# Substitutions in an antibody Fv against a PemK-like protein

The target is a PemK-like protein from Methanoregulaceae: MSRYRKGDVILARIRISERGMAKIRPAVVIATLGEDLLLYPISHTPSWDQASVPLSLNDFIEGGLDILDDSHILTGQAVKISMSEVLGKKGRLSGPAMEILPTLTGP

The starting Fv, numbered sequentially along each chain, is: VH: QVQLVQSGAEVKKPGASVKVSCKGSGYNFIKHLIHWVRQAPGQRLEWIGEIFAEVLGTKYNQKFKGRVTLTVDISASTAYMELSSLRSEDTAVYYCARPIDNTPNIIAIWGQGTLVTVSS VL: DVVMTQSPLSLPVTPGEPASISCRSSQSLLDRNGNNWLNWYLQKPGQSPQLLIYGASNRASGVPDRFSGSGSGTDFTLKISRVEAEDVGVYYCMQTYQLPYTFGQGTKVEIK

The two are predicted to dock like this:
Amino acid sequence: MSRYRKGDVILARIRISERGMAKIRPAVVIATLGEDLLLYPISHTPSWDQASVPLSLNDFIEGGLDILDDSHILTGQAVKISMSEVLGKKGRLSGPAMEILPTLTGP
Amino acid sequence: QVQLVQSGAEVKKPGASVKVSCKGSGYNFIKHLIHWVRQAPGQRLEWIGEIFAEVLGTKYNQKFKGRVTLTVDISASTAYMELSSLRSEDTAVYYCARPIDNTPNIIAIWGQGTLVTVSS
Amino acid sequence: DVVMTQSPLSLPVTPGEPASISCRSSQSLLDRNGNNWLNWYLQKPGQSPQLLIYGASNRASGVPDRFSGSGSGTDFTLKISRVEAEDVGVYYCMQTYQLPYTFGQGTKVEIK
Repeated sequence: MSRYRKGDVILARIRISERGMAKIRPAVVIATLGEDLLLYPISHTPSWDQASVPLSLNDFIEGGLDILDDSHILTGQAVKISMSEVLGKKGRLSGPAMEILPTLTGP
Repeated sequence: QVQLVQSGAEVKKPGASVKVSCKGSGYNFIKHLIHWVRQAPGQRLEWIGEIFAEVLGTKYNQKFKGRVTLTVDISASTAYMELSSLRSEDTAVYYCARPIDNTPNIIAIWGQGTLVTVSS
Repeated sequence: DVVMTQSPLSLPVTPGEPASISCRSSQSLLDRNGNNWLNWYLQKPGQSPQLLIYGASNRASGVPDRFSGSGSGTDFTLKISRVEAEDVGVYYCMQTYQLPYTFGQGTKVEIK
């Protein structure tokens, strides 16, 4: 069983820009893919990416993030990372919060 | 100003344990990794492991897994490295270090080092 | 583990002359986005390591422009265009591509 599951909010080494180095960022686990995770990053600043969903403490059923105002799930910037890039879990989103996120077709 | 200040030199006998402290100041301690690296006399630097205080996440060099434990005291902004079952080969300067920002692999800020001497 | 191999291990230099240090990794450090996960450090006598170059070629803040890094994949080079007396010490390459992070053997640069 993967240590992380769909709906978990984790901290991991994540790149969200083509030319930037990976940074430690929060993200929502969308799927587990063997030893990899598919994630939506979470950011304070909605990027120039129009596809984002606001995130608040009310969306968590476990834990949460320290910075609650102006947080957004960057649904237009899915990333795949290895489990080895994960630093740990911050919390878990509710079913309703997960339901408003885009559904990925296929695997 | 961002600083890492380590505990003083230690002299230990084989079989003992040592716990080195690393106090961070001038930044939000829980938002940055702390790496531990050692250097035996005349030898290359050797990465021991890392800890991320916000989630208590640890990664260890497998060479040391089972003998090394990384912990933090968040209220004191202090990281600790404990190495057990000491051998003469563990004589080294032990460093804590952190990345320049939230880019975990650009390790730029180093403590002053702690000499641990293991002798019979 | 990724093995990092430096050459030369000892480099006596005359002040004002160029110096070049090679670092080779046992596997590629180039990621899918074109970044090389290779840092260079200088450890001056009696001091902690100081970062010179990150990502193979980017100078860290405050590092003089006489230092430059180049290379990609498995072969990397640190160049000092004109060595100064303050540049003496041991230079290390470090890969951060995968855990455990590993360092080269070091290249001791000294004034002859």

All structures and outcomes described here are computed, not measured.

## Heavy-chain loops and light CDR1

Round 1 makes heavy p.Leu33Asp, replacing a leucine that rests against target Ile24. The modelled interface deteriorates sharply, and no reliable binding arrangement emerges. A carboxylate is probably costly to strip of water beside this nonpolar side chain. The starting design remains the template, the best design so far, on which the next substitution is made.

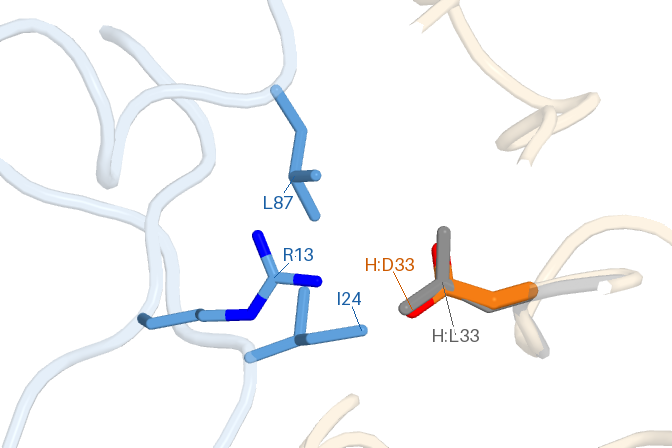
Heavy p.Leu33Asp overlaid on the template near target Arg13, Ile24 and Leu87, with the old side chain gray, the new orange and target residues blue. Dashes in these pictures mark polar contacts in a single prediction; the description keeps to bonds found in a majority of the models.

Round 2 tries light p.Arg32Ser, where the arginine has no consistent target contact. The result is a predicted gain, and the variant becomes the template. Serine makes no consistent contact here either, so contacts do not explain the result. Removing a positive charge from a loop that faces target Arg15 may help.

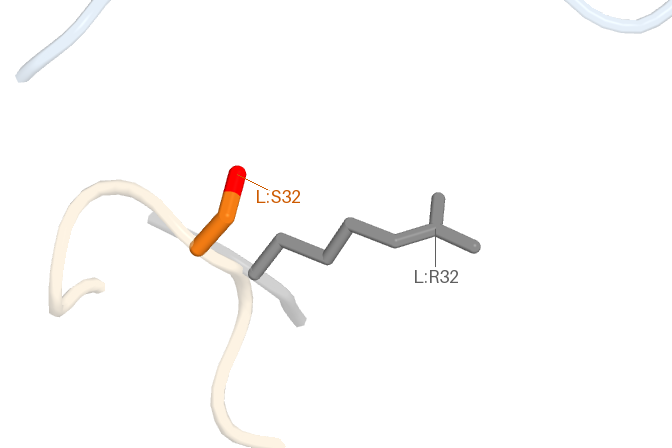
Light p.Arg32Ser, with no target residue near enough to draw.

In round 3, heavy p.Pro104Gln replaces a CDR3 proline nestled against target Arg13, Ala22, Lys23 and Ile24. A large predicted loss follows, with no dependable placement of the Fv. Proline's ring restricts the backbone and offers a compact nonpolar surface, and flexible glutamine probably serves neither purpose.

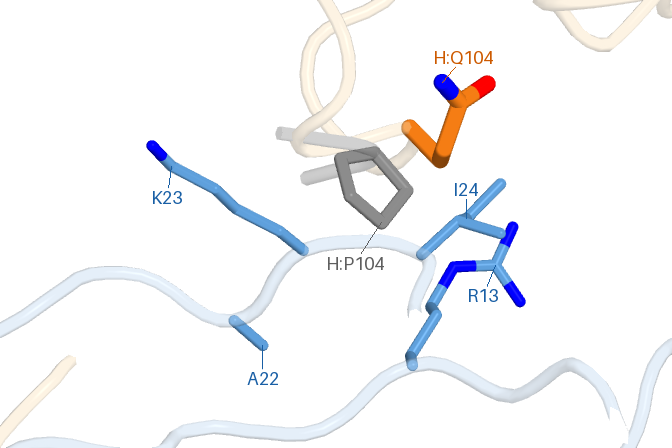
Heavy p.Pro104Gln beside target Arg13, Ala22, Lys23 and Ile24.

Round 4 introduces light p.Trp37Tyr, where tryptophan lies against target Arg15, Gly20, Met21 and Ala22. The modelled interface improves, and tyrosine joins the template. It still touches target Met21 and adds hydrogen bonds to target Arg15 and the Ala22 backbone. Light Asp31, Asn33 and Asn35 also gain contacts, suggesting that a smaller, hydroxyl-bearing ring lets the loop settle closer.

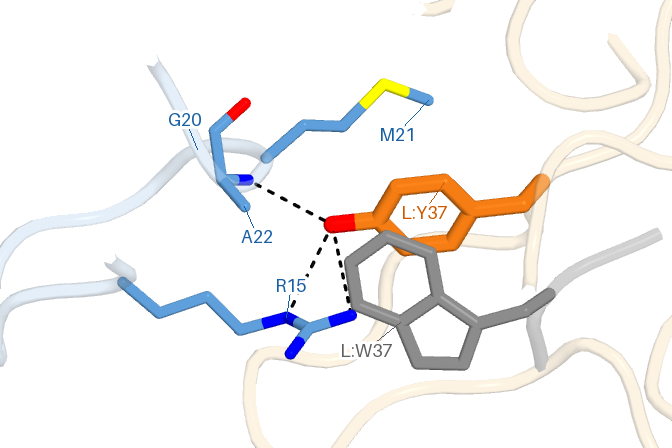
Light p.Trp37Tyr with target Arg15, Gly20, Met21 and Ala22.

Round 5 tests heavy p.Asn102Val. The asparagine touches target Lys23 and hydrogen-bonds to the target Ile24 backbone through both its main chain and its side chain. The predicted loss is large, leaving no trustworthy complex. Valine lacks the side-chain amide, and its branching may also disturb the backbone pairing.

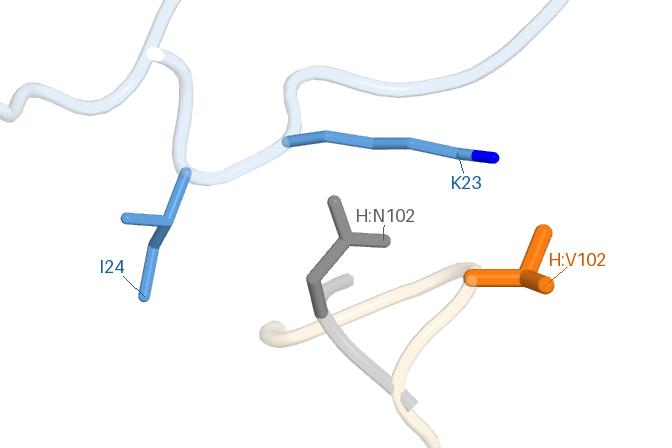
Heavy p.Asn102Val overlaid on the template beside target Lys23 and Ile24.

## Heavy CDR2 and the target's strands

Round 6 makes heavy p.Val55Ala at a valine seated among target Leu11, Leu87, Gly88 and Lys90. The modelled interface deteriorates severely, and the Fv cannot be placed with confidence. Alanine's lone methyl group probably covers too little of this largely nonpolar patch.

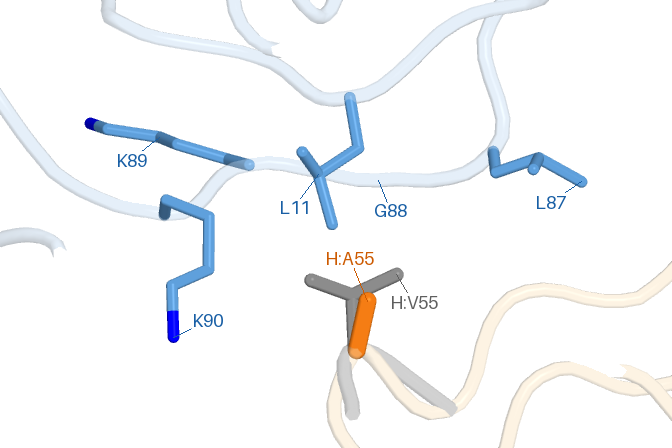
Heavy p.Val55Ala overlaid on the template near target Leu11, Leu87, Gly88 and Lys90.

In round 7, heavy p.Phe52Leu replaces a ring that contacts target Leu11, Ile24 and Leu87. This brings a predicted gain and is carried into the template. Leucine only grazes those residues, while heavy Lys59 now reaches target Glu85 and light Asn33 reaches target Ser17. Heavy Lys31 also approaches the like-charged target Lys90. Local contacts do not explain the gain, although a smaller side chain may let the Fv sit better elsewhere.

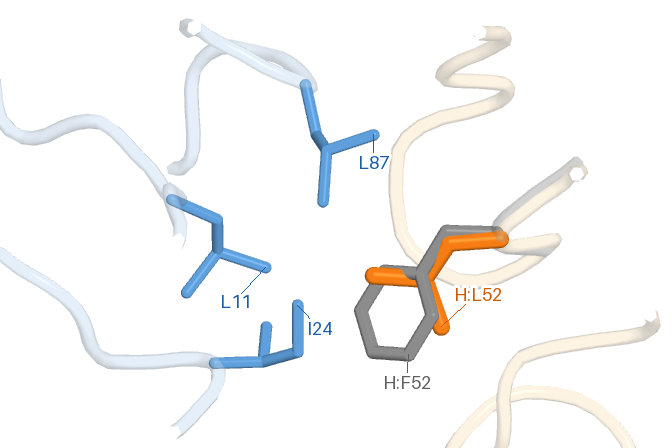
Heavy p.Phe52Leu facing target Leu11, Ile24 and Leu87.

## Polar contacts of the CDR1 loops

Round 8 tries light p.Asp31Lys, where aspartate lies against target Arg15 and forms a salt bridge with it. The modelled interface deteriorates. Lysine finds no lasting partner, and light Asn33 loses its contacts with target Ile16 and Ser17. New contacts elsewhere with target Arg19 and Met21 apparently cannot make up for exchanging a complementary charge for a like one.

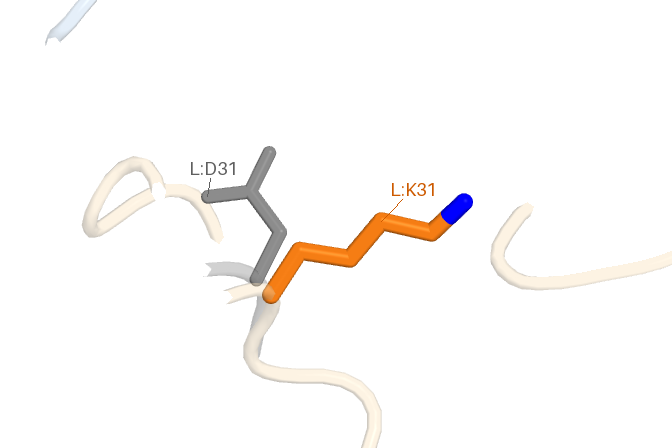
Light p.Asp31Lys, with the template overlaid on the variant's pose and no target residue near enough to draw.

Round 9 makes heavy p.Lys31Arg. The lysine forms a salt bridge with target Asp66 while sitting near target Lys90. The modelled interface is essentially unchanged, so the template keeps lysine. Arginine has the same salt bridge and the same like-charged neighbour, which likely explains the tie.

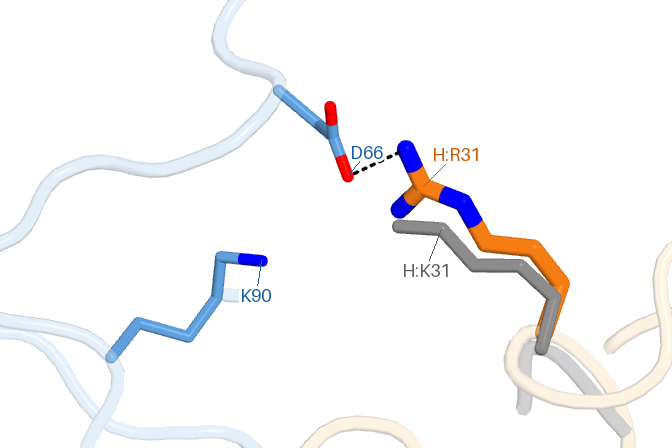
Heavy p.Lys31Arg with target Asp66 and Lys90.

In round 10, light p.Asn33Phe replaces an asparagine that touches target Arg15 and Ser17 and hydrogen-bonds to the target backbone at Ile16, Glu18 and Gly20. The outcome is a predicted loss. Phenylalanine still touches target Arg15 and Ser17 but makes none of those bonds, suggesting that this target loop needs a polar partner more than bulk. Other contacts also disappear, including a hydrogen bond that light Ser32 makes to target Arg15 in the current template.

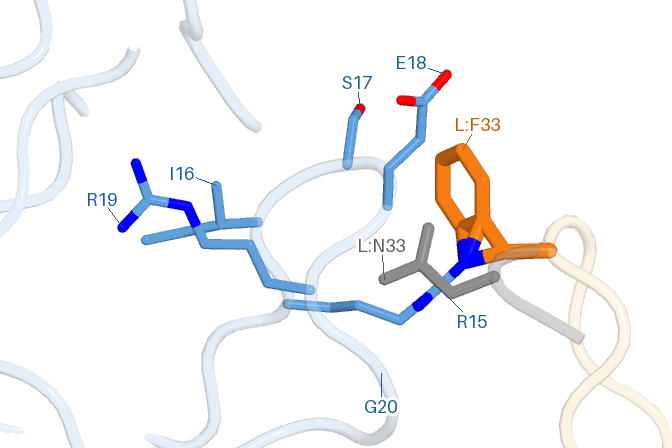
Light p.Asn33Phe along the target loop from Arg15 to Gly20.

## Around target Arg13, Ile24 and Leu87

Round 11 tests heavy p.Pro104Met, with the template's proline touching target Arg13, Lys23 and Ile24. The modelled interface deteriorates markedly. Methionine retains target Arg13 and Ile24 but not Lys23, and neighbouring heavy Thr103 loses target Met21. Nonpolar character alone seems insufficient, which points to proline's shape and rigidity.

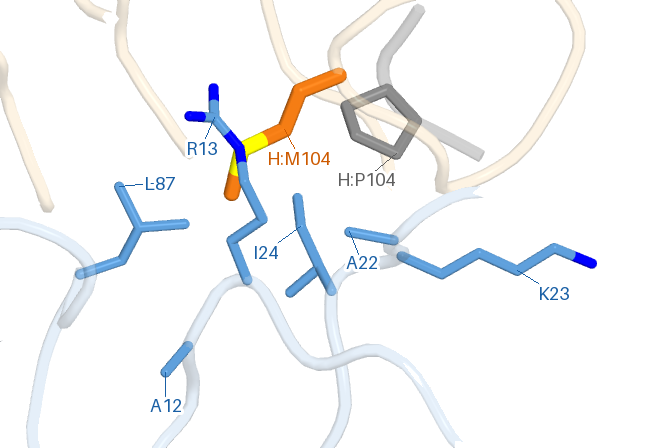
Heavy p.Pro104Met among target residues including Arg13, Lys23 and Ile24.

Round 12 introduces heavy p.Gly57Leu at a glycine that only brushes target Leu87. There is a large predicted loss, and no convincing bound arrangement. Sparse contact need not mean spare room: leucine may crowd the interface, or the loop may require backbone angles that glycine adopts most easily.

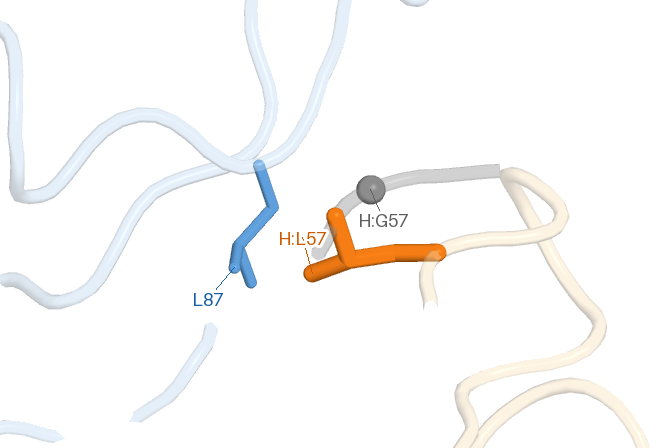
Heavy p.Gly57Leu next to target Leu87.

In round 13, heavy p.Pro104Asp replaces the proline lying against target Arg13, Lys23 and Ile24. The predicted loss is large. Aspartate forms a salt bridge with target Arg13 and still touches target Ile24, but heavy Asn102 loses its contact with target Lys23 and its hydrogen bonds to target Ile24. Taken with glutamine and methionine, this suggests that proline holds CDR3 in shape for its neighbours.

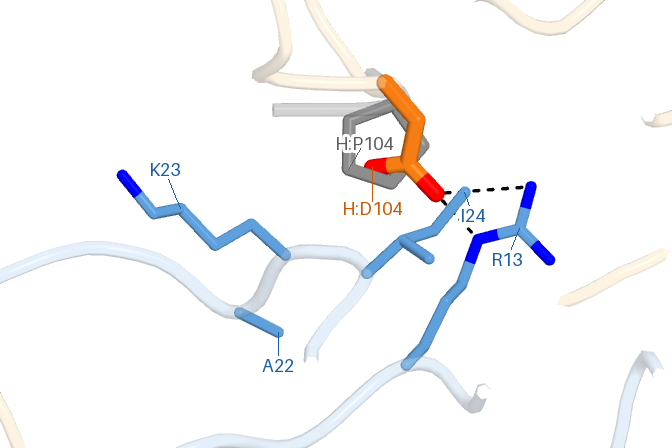
Heavy p.Pro104Asp beside target Arg13, Ala22, Lys23 and Ile24.

Round 14 makes heavy p.Glu50Arg, changing the salt-bridge partner of target Arg13. The modelled interface deteriorates drastically, and the Fv's position becomes uncertain. The likely cause is that attraction turns into repulsion, with a longer side chain to accommodate as well.

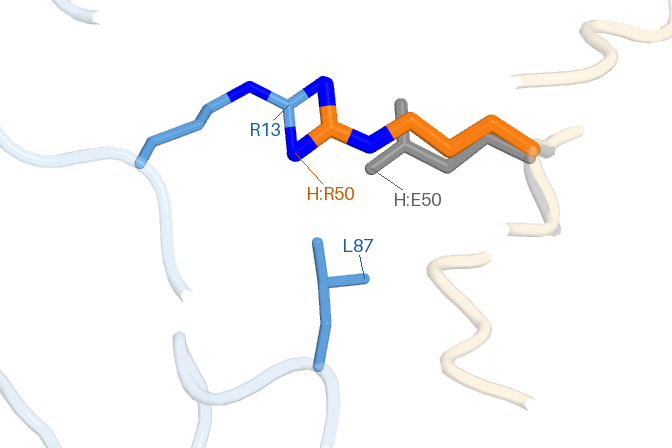
Heavy p.Glu50Arg overlaid on the template near target Arg13 and Leu87.

Round 15 tries heavy p.Leu33Glu at the leucine resting on target Ile24. A large predicted loss results, without a reliable complex to inspect. Glutamate reaches farther than aspartate yet fares similarly, so the trouble is probably an acid replacing a nonpolar contact.

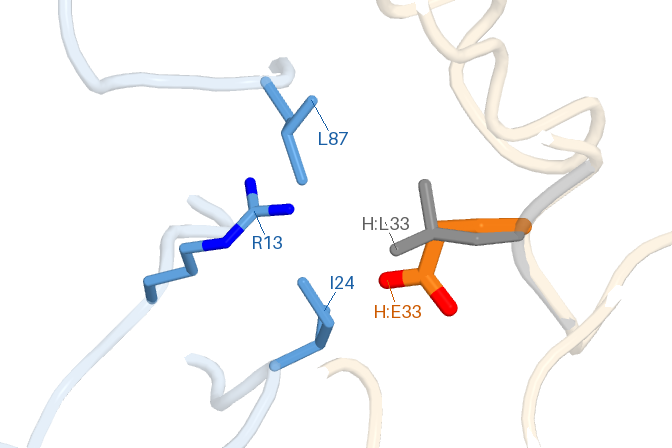
Heavy p.Leu33Glu overlaid on the template near target Arg13, Ile24 and Leu87.

## Light CDR1 at target Met21

Round 16 tests light p.Tyr37Val, where tyrosine leans on target Met21 and hydrogen-bonds to the target Ala22 backbone. The modelled interface deteriorates steeply. Valine makes no sustained contact, and light Asp31 and Ser32 lose contacts with target Arg15, although the heavy chain gains some nonpolar ones. Valine is probably too short to span a gap that both aromatic rings can cross.

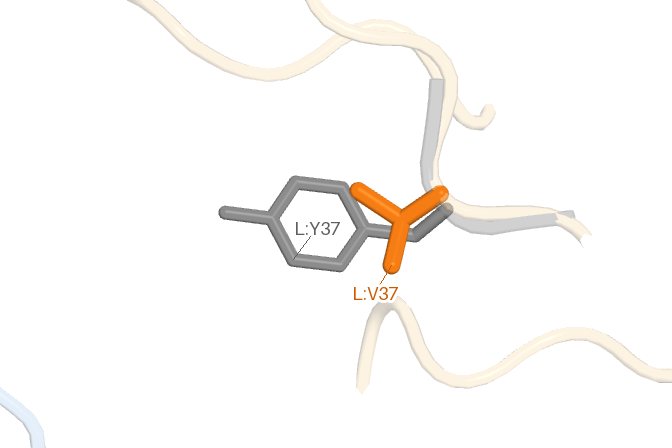
Light p.Tyr37Val, with the template overlaid on the variant's pose and no target residue near enough to draw.

## The whole interface

The best design of the series combines light p.Arg32Ser, light p.Trp37Tyr and heavy p.Phe52Leu. Its interface is modelled with confidence and represents a large predicted gain over the start.

Its sequence is: VH: QVQLVQSGAEVKKPGASVKVSCKGSGYNFIKHLIHWVRQAPGQRLEWIGEILAEVLGTKYNQKFKGRVTLTVDISASTAYMELSSLRSEDTAVYYCARPIDNTPNIIAIWGQGTLVTVSS VL: DVVMTQSPLSLPVTPGEPASISCRSSQSLLDSNGNNYLNWYLQKPGQSPQLLIYGASNRASGVPDRFSGSGSGTDFTLKISRVEAEDVGVYYCMQTYQLPYTFGQGTKVEIK

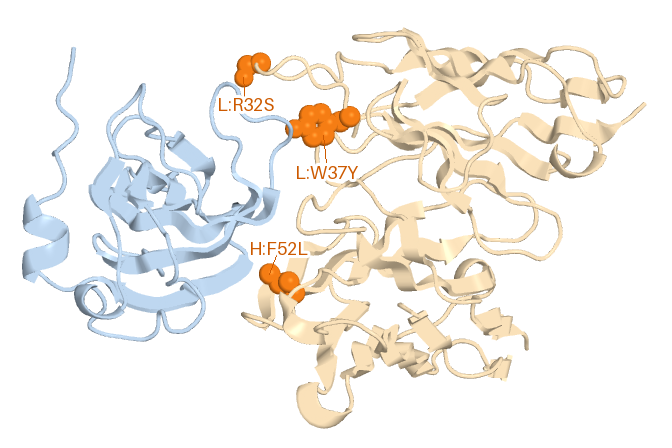
The final complex, with the target pale blue, the Fv pale orange and the substituted side chains as orange spheres.

Against the target's strands, the predictions favor medium-sized nonpolar side chains: heavy Leu33 on target Ile24, heavy Val55 on target Leu11 and Leu87, and leucine over phenylalanine at heavy 52. They also favor heavy Asn102 for bonding to the target backbone, and heavy Pro104 and Gly57, probably for loop shape.

The target's arginines are best met by acids, with heavy Glu50 at target Arg13 and light Asp31 at target Arg15. Along the target loop from Arg15 to Ala22, the models prefer hydrogen-bonding side chains, namely light Ser32, Asn33 and Tyr37. Lysine and arginine serve about equally at heavy 31, opposite target Asp66.

The predictions argue against positive charges facing the target's arginines, acids at heavy 33, and nonpolar replacements for heavy Asn102 or light Asn33. They also disfavor shrinking heavy Val55 or light Tyr37, adding bulk at heavy Gly57, and giving up heavy Pro104, even for a new salt bridge.